# Mutating a nanobody against a LytTR family protein

The nanobody covers a surface made mostly of strands, where a cluster of hydrophobic side chains lies among several glutamates. This surface belongs to the target, a LytTR family DNA-binding domain-containing protein from Bacillales.

Target sequence: MKVEEKSGKLIVKKRNKIILVNLNEIVYIERTGTNSVINTFVEEIPINITLKELENLLSEDFVRVHRSFIVNKLLLKELNTLNENTYEAVFSEEKTALVNRKLINLIW

Starting nanobody: DVQLQESGGGLVQAGGSLRLSCAASGSIDNFYIMGWWRQAPGKEREFVARILKNGTTFLADSVKGRFTISIDSAENTLALQMNRLKPEDTAVYYCFALDDQRYWGQGTQVTVSS

Predicted complex (target, then binder):
Amino acid sequence: MKVEEKSGKLIVKKRNKIILVNLNEIVYIERTGTNSVINTFVEEIPINITLKELENLLSEDFVRVHRSFIVNKLLLKELNTLNENTYEAVFSEEKTALVNRKLINLIW
Amino acid sequence: DVQLQESGGGLVQAGGSLRLSCAASGSIDNFYIMGWWRQAPGKEREFVARILKNGTTFLADSVKGRFTISIDSAENTLALQMNRLKPEDTAVYYCFALDDQRYWGQGTQVTVSS
């Protein structure tokens, strides 16, 4: 599987298909084990590269705010306090991520 | 690794009630968020409910007023009380938990007959 960015899209090349994802539709990317999952409001796209590798492909609107999450700061709706060090980042009822308090300034 | 195990599913007539439970292998107090999703055959998973560590709850519009999510710290379980069940509530219900990673249970079948 090969992932690259071109003209505001992530291009996910799998063996039998190519998936094109507009960067502006991505709400967050979540670490799952050794891999990552791209989240839009409507779908989840598993990819076999790390969040660290993805940071180099993504626009400045995407910020690594937790060891397990890169978020699109333009699509964030609200933050809910979980404890003194962690917030829930809400994009919809179905799409939530985590934000480390020490990294919250990267969102605004 | 965290393991989650659902229980309490089964067959129930429309209008009836079920209570689902989710047991965790570690302390449930370590999670920031726990909740329930469901998946009907041939459909995508859909959000049902979540509860935050501070006790705040969120429910999908389709289940508000009928379902209640809660944590029993003494029993180390997450619960979903489902009242006034409808045939459209038929699905496999999955428990989830989030600390630094998202964990899913194996699912429990709920079938609501008309």
């Amino acid at each position: 599987m090969k992932v690259e960015e071109k003209s505001g899209k992530l291009i996910v090349k799998k063996r039998n298909k190519i998936i094109l994802v507009n960067l502006n539709e991505i709400v967050y990317i979540e670490r799952t084990g050794t891999n990552s999952v791209i989240n839009t409001f409507v779908e989840e796209i598993p990819i076999n590269i790390t969040l660290k590798e993805l940071e180099n492909l993504l626009s400045e609107d995407f910020v690594r705010v937790h060891r397990s999450f890169i978020v699109n700061k333009l699509l964030l709706k609200e933050l809910n306090t979980l404890n003194e060090n962690t917030y829930e980042a809400v994009f919809s009822e179905e799409k939530t991520a985590l934000v480390n308090r020490k990294l919250i300034n990267l969102i605004w | 690794d965290v393991q989650l195990q659902e229980s309490g599913g089964g067959l129930v007539q429309a209008g009836g009630s079920l209570r689902l439970s989710c047991a965790a292998s570690g302390s449930i107090d370590n999670f920031y968020i726990m909740g329930w999703w469901r998946q009907a055959p041939g459909k995508e998973r859909e959000f049902v409910a979540r509860i935050l560590k501070n006790g705040t709850t969120f429910l999908a519009d389709s289940v508000k007023g009928r379902f209640t999510i809660s944590i029993d710290s003494a029993e180390n379980t997450l619960a979903l009380q489902m009242n006034r069940l409808k045939p459209e509530d038929t699905a496999v219900y999955y428990c989830f938990a989030l600390d630094d990673q998202r964990y899913w249970g194996q699912g429990t079948q709920v079938t609501v007959s008309s």

Numbering is sequential along each chain and follows no antibody scheme. All structures and outcomes are computed predictions, and real binding may differ.

## Arginine 50 to glutamine, phenylalanine 58 to tryptophan, aspartate 100 to tyrosine

The starting nanobody is the first running best. Its Arg50 and Asp100 form salt bridges with target Glu88 and Arg67, respectively, while its Phe58 only grazes the surface. The predictions suggest that the three mutations leave affinity far lower. The variant has no reliable pose, and losing both charge pairs is a plausible cause.

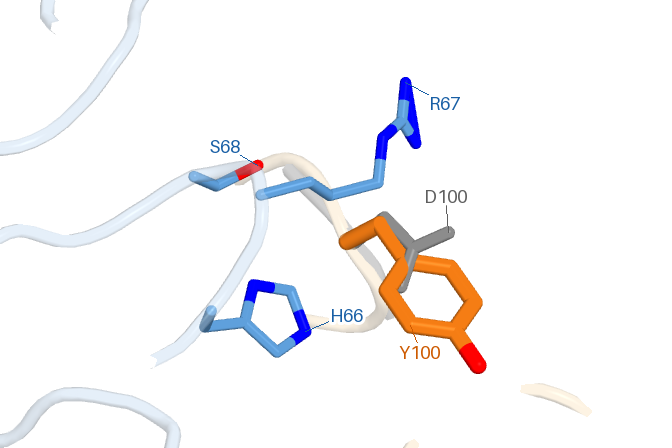
Aspartate 100 (gray) to tyrosine (orange), overlaid on the earlier pose, with target His66, Arg67 and Ser68 in blue. Here and below, any dashes link polar atoms that lie close in one sampled model; the description keeps to bonds found in a majority of the models.

## Tyrosine 32 to histidine, leucine 98 to valine, aspartate 100 to lysine

Binder Tyr32, in CDR1, rests against target Leu82, Thr86 and Leu98. In CDR3, the binder's own Leu98 meets target Leu98, and Asp100 pairs with target Arg67. This variant of the running best is predicted to be a much weaker binder. Lysine may repel Arg67, although the smaller side chains at 32 and 98 could also contribute.

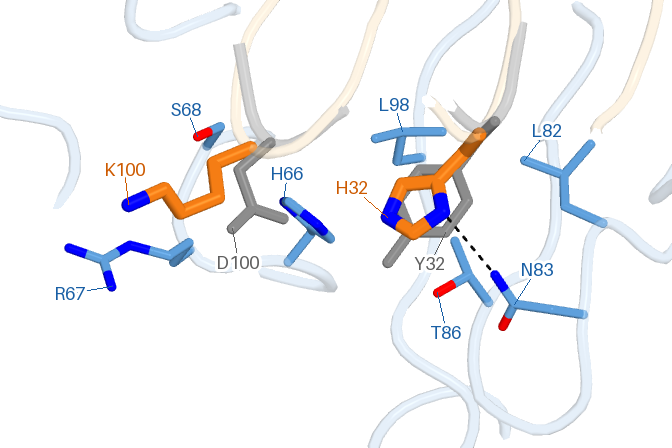
Tyrosine 32 to histidine and aspartate 100 to lysine, with target Arg67, Leu82 and Leu98.

## Arginine 50 to lysine, leucine 52 to isoleucine, leucine 59 to methionine

All three mutations lie in CDR2, where Arg50 pairs with target Glu88, Leu52 contacts target Leu82, and Leu59 skims target Glu93. Predicted affinity for the variant goes down. Lysine keeps the charge but may lack arginine's reach and hydrogen-bonding geometry, though its effect is not isolated.

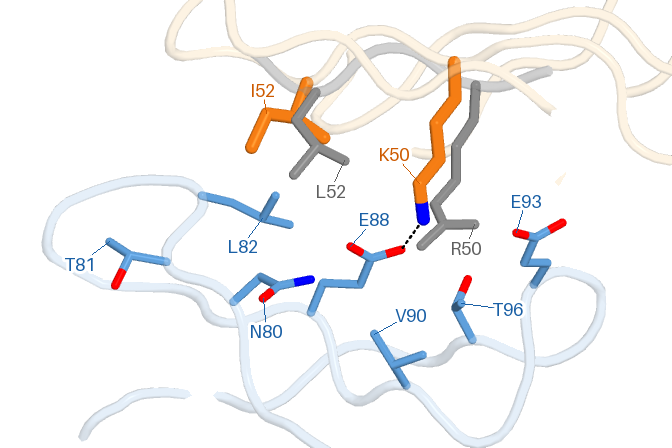
Arginine 50 to lysine and leucine 52 to isoleucine, with target Leu82, Glu88 and Glu93.

## Arginine 50 to asparagine

Here binder Arg50 changes alone. Besides its salt bridge, it donates a hydrogen bond to the backbone of target Glu93. Against this target, the asparagine variant is modelled as a far worse binder than the running best. A short, neutral amide probably cannot replace either interaction.

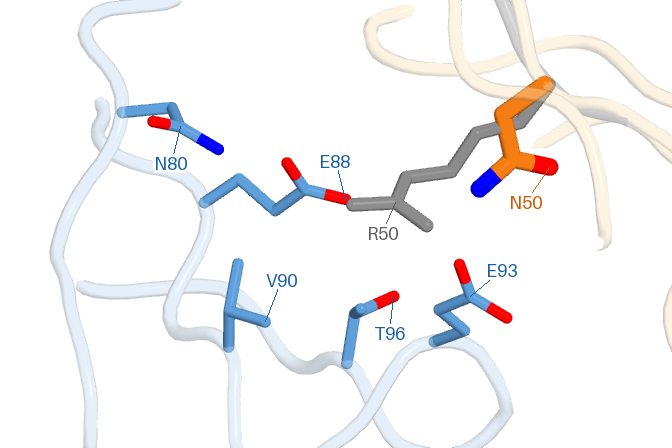
Arginine 50 to asparagine, overlaid on the earlier pose, with target Glu88 and Glu93.

## Arginine 50 to tyrosine

Tyrosine replaces the same binder arginine, the partner of target Glu88 and Glu93. After this mutation, the nanobody is expected to bind much more loosely. Bulk and a hydroxyl apparently do not substitute for positive charge beside these glutamates.

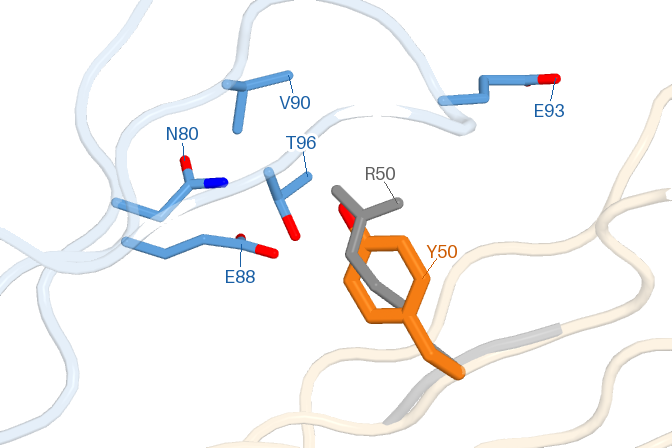
Arginine 50 to tyrosine, overlaid on the earlier pose, with target Glu88 and Glu93.

## Arginine 102 to serine

Arg102, in CDR3, forms a salt bridge with target Glu30 and a hydrogen bond to the backbone of target Thr96. It would seem that serine leaves predicted affinity far lower. Being short and uncharged, it presumably gives up both links.

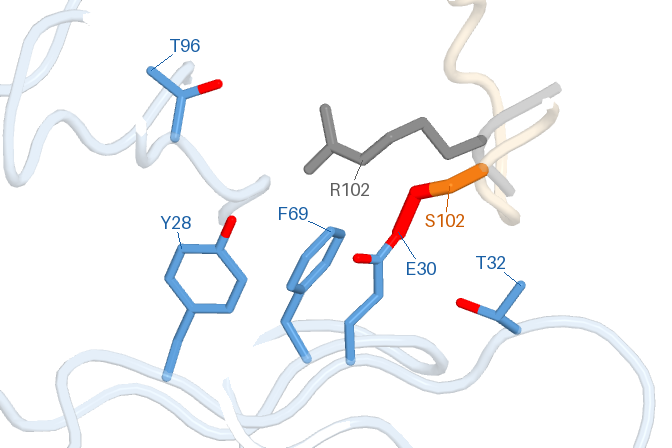
Arginine 102 to serine, with target Tyr28, Glu30 and Thr96.

## Tyrosine 32 to leucine

Binder Tyr32 lies on the patch formed by target Leu82, Thr86 and Leu98. As a variant of the running best, the leucine design is a stronger predicted binder, and it is carried forward. Leu32 touches the same three residues, so the contacts alone do not explain the gain. An aliphatic side chain may fit the two target leucines better than a phenol ring does.

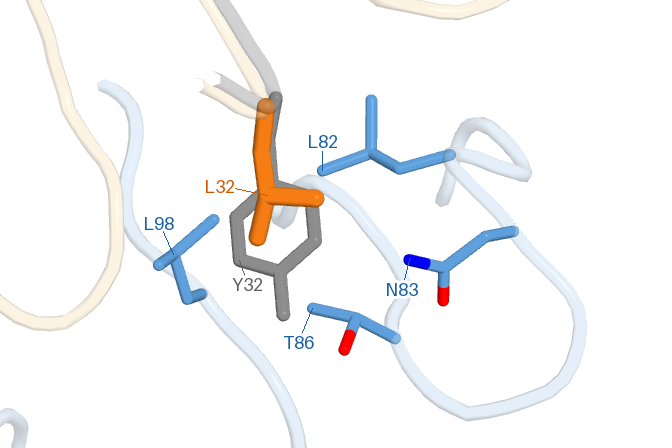
Tyrosine 32 to leucine, with target Leu82, Thr86 and Leu98.

## Leucine 32 to aspartate, leucine 98 to isoleucine, glutamine 101 to arginine

Binder Leu32 and Leu98 both touch that hydrophobic patch, and binder Gln101 hydrogen-bonds to the backbone of target Gly33. Predicted affinity for this variant falls sharply. Burying aspartate against leucines is probably costly, but the other mutations may share the blame.

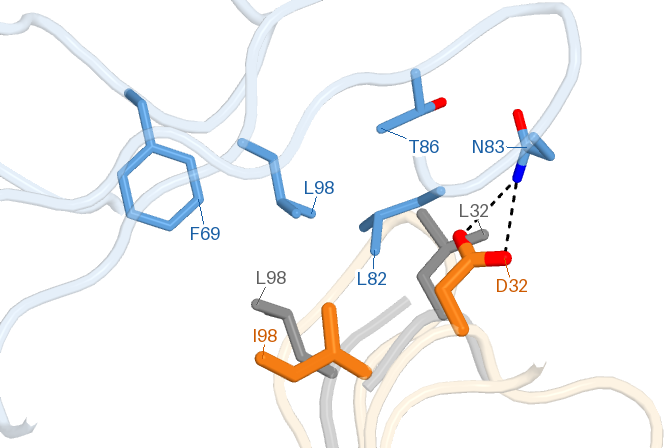
Leucine 32 to aspartate and leucine 98 to isoleucine, with target Phe69, Leu82 and Leu98.

## Leucine 32 to threonine, lysine 53 to valine, aspartate 100 to serine

In the binder, Leu32 covers the patch, Lys53 brushes target Leu82 and Asn83, and Asp100 engages target His66, Arg67 and Ser68. The variant is computed to be a far worse binder of the target than the running best. Reduced hydrophobic cover and a lost salt bridge are both possible reasons.

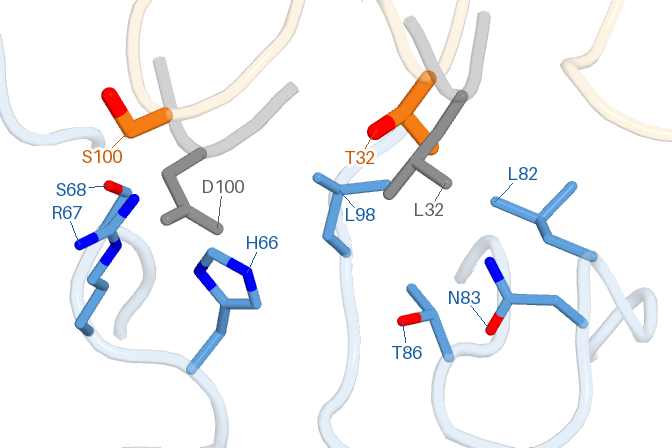
Aspartate 100 to serine and leucine 32 to threonine, with target His66, Arg67, Leu82 and Leu98.

## Leucine 32 to isoleucine

Binder Leu32, seated on target Leu82, Thr86 and Leu98, becomes its isomer. After this mutation, the nanobody is predicted to bind much more loosely. Hydrophobicity hardly changes, which points to shape: branching next to the backbone may spoil the fit or alter CDR1.

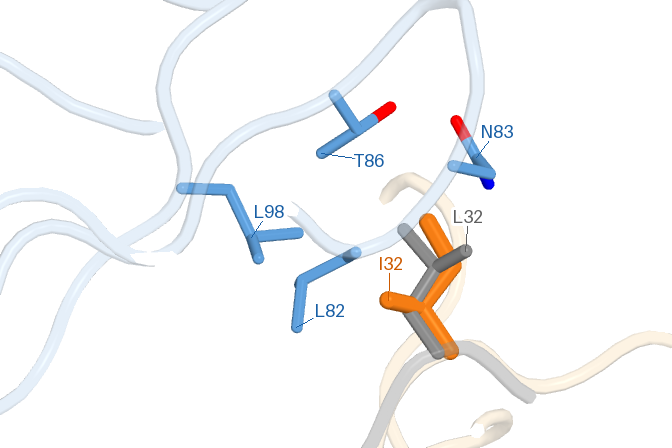
Leucine 32 to isoleucine, with target Leu82, Thr86 and Leu98.

## Isoleucine 33 to proline

Ile33, in CDR1, leans against target Leu82 and Glu88. Proline appears to leave computed affinity far lower. Its ring restricts the backbone and removes an amide hydrogen, which could distort this segment as well as reduce packing.

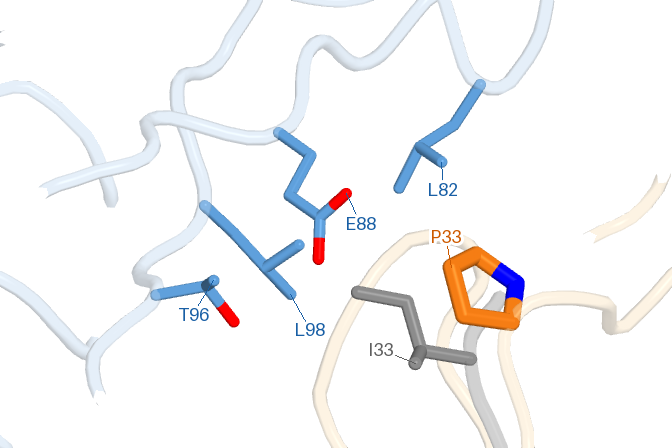
Isoleucine 33 to proline, with target Leu82 and Glu88.

## Leucine 98 to methionine

Binder Leu98 has one steady partner, target Leu98. Predicted affinity for the methionine variant goes up, and it becomes the running best. Met98 keeps that partner and also reaches target Phe69, probably because it is longer and more flexible. Elsewhere, binder Phe47 gains a backbone hydrogen bond to target Glu94, while binder Leu32 loses contact with target Leu98.

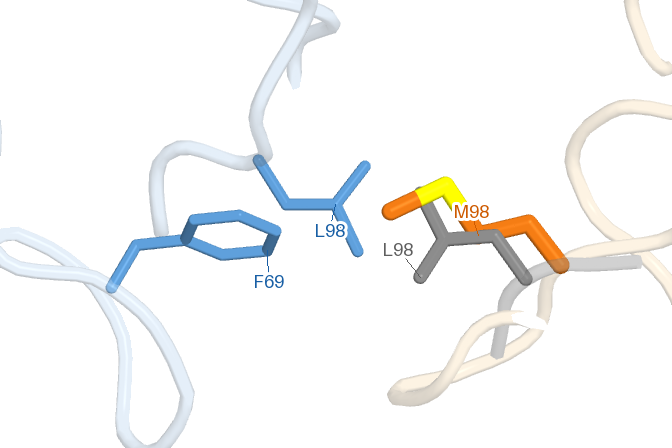
Leucine 98 to methionine, with target Phe69 and Leu98.

## Arginine 50 to tyrosine, with Leu32 and Met98

In the running best, Arg50 still pairs with target Glu88. Against the target, the tyrosine variant is predicted to be a much poorer binder. The revised hydrophobic contacts apparently cannot offset the missing salt bridge.

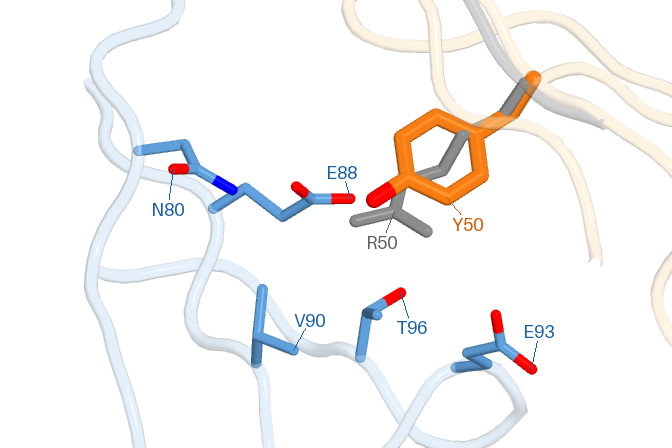
Arginine 50 to tyrosine, overlaid on the earlier pose, with target Asn80, Glu88 and Val90.

## Isoleucine 28 to valine, lysine 53 to isoleucine, aspartate 99 to lysine

Binder Ile28 makes no lasting contact, while binder Lys53 and Asp99 only graze target Leu82 and Leu98, respectively. After these mutations, the nanobody is expected to bind more tightly, and all three are kept.

Ile53 now sits against target Leu82, whereas Val28 and Lys99 remain peripheral. Binder Asp100 gains a salt bridge with target Arg31 but loses its contacts with target His66. Binder Gln101 regains its hydrogen bond to target Gly33, and binder Phe47 loses its bond to target Glu94. Extra packing may help, as may replacing an aspartate near an acidic surface, but no single mutation can be credited.

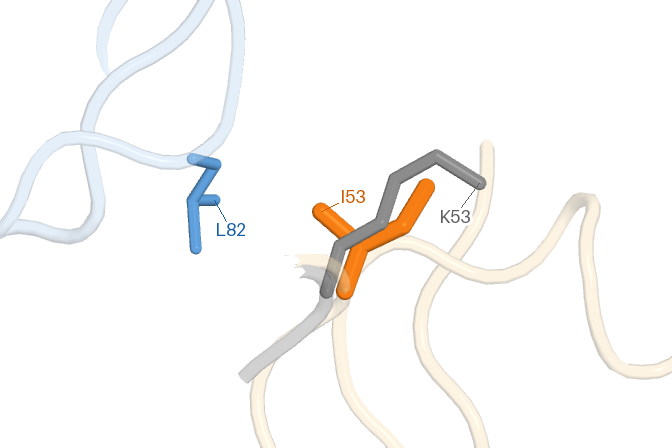
Lysine 53 to isoleucine, with target Leu82.

## Isoleucine 33 to valine, arginine 50 to asparagine, glutamine 101 to glycine

Binder Ile33 touches target Leu82 and Glu88, binder Arg50 pairs with that glutamate, and binder Gln101 bonds to target Gly33. The predictions suggest that these mutations leave affinity much lower. All three shorten a contacting side chain, though the earlier asparagine variant implies that losing Arg50 could suffice.

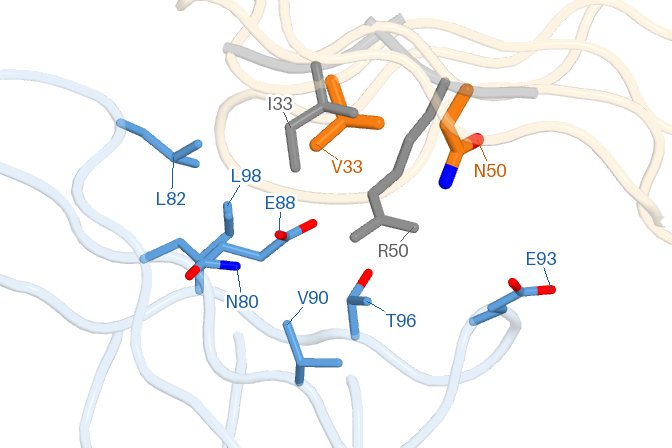
Arginine 50 to asparagine and isoleucine 33 to valine, with target Leu82 and Glu88.

## Arginine 50 to asparagine, with Val28, Ile53 and Lys99

Only binder Arg50, the partner of target Glu88, changes here. As a variant of the running best, the asparagine design is a far weaker predicted binder. The interface seems still to depend on this arginine, even with binder Ile33 and Gln101 intact.

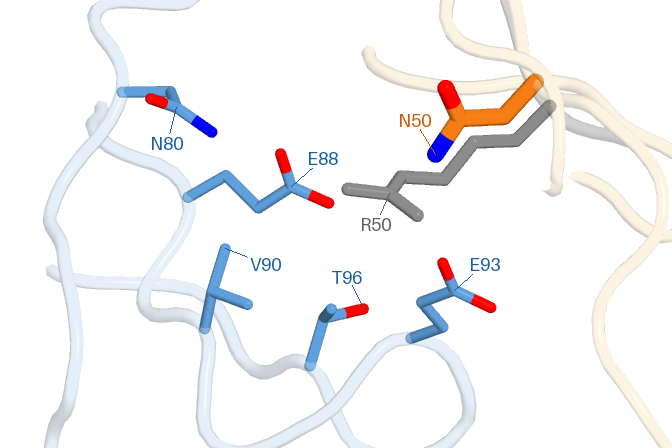
Arginine 50 to asparagine, with target Asn80, Glu88 and Glu93.

## The final design and what the target favors

The best design overall combines isoleucine 28 to valine, tyrosine 32 to leucine, lysine 53 to isoleucine, leucine 98 to methionine and aspartate 99 to lysine. It is predicted to bind far better than the starting nanobody, with a confidently modelled interface.

Final nanobody: DVQLQESGGGLVQAGGSLRLSCAASGSVDNFLIMGWWRQAPGKEREFVARILINGTTFLADSVKGRFTISIDSAENTLALQMNRLKPEDTAVYYCFAMKDQRYWGQGTQVTVSS

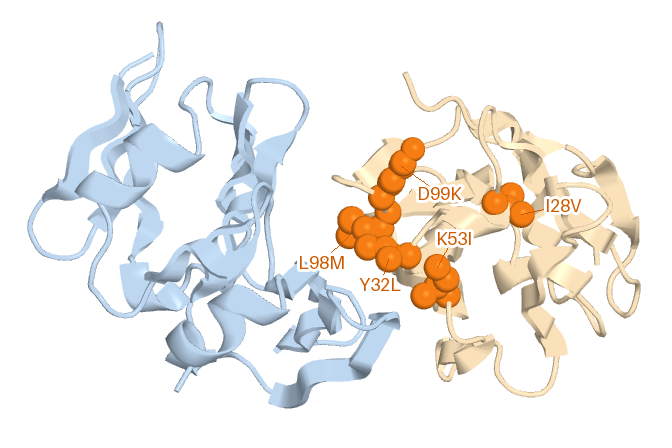
The final complex, with the target pale blue, the binder pale orange and the mutated side chains as orange spheres.

The predictions favor well-fitted nonpolar side chains over target Leu82, Leu98 and Phe69. On the binder, that means leucine at 32 and methionine at 98, each supported by a single mutation, alongside Ile33, Leu52 and possibly Ile53. Around this patch they favor complementary charges: binder Arg50 for target Glu88, and binder Arg102 for target Glu30. Binder Asp100, which pairs with a target arginine, also looks worth keeping, although it is only ever changed in combination.

None of the rejected variants yields a dependable pose, so the reasons for their losses remain inferences. Within that limit, the predictions argue against replacing binder Arg50 or Arg102, placing proline at 33, or putting isoleucine, and probably small polar or charged residues, at 32.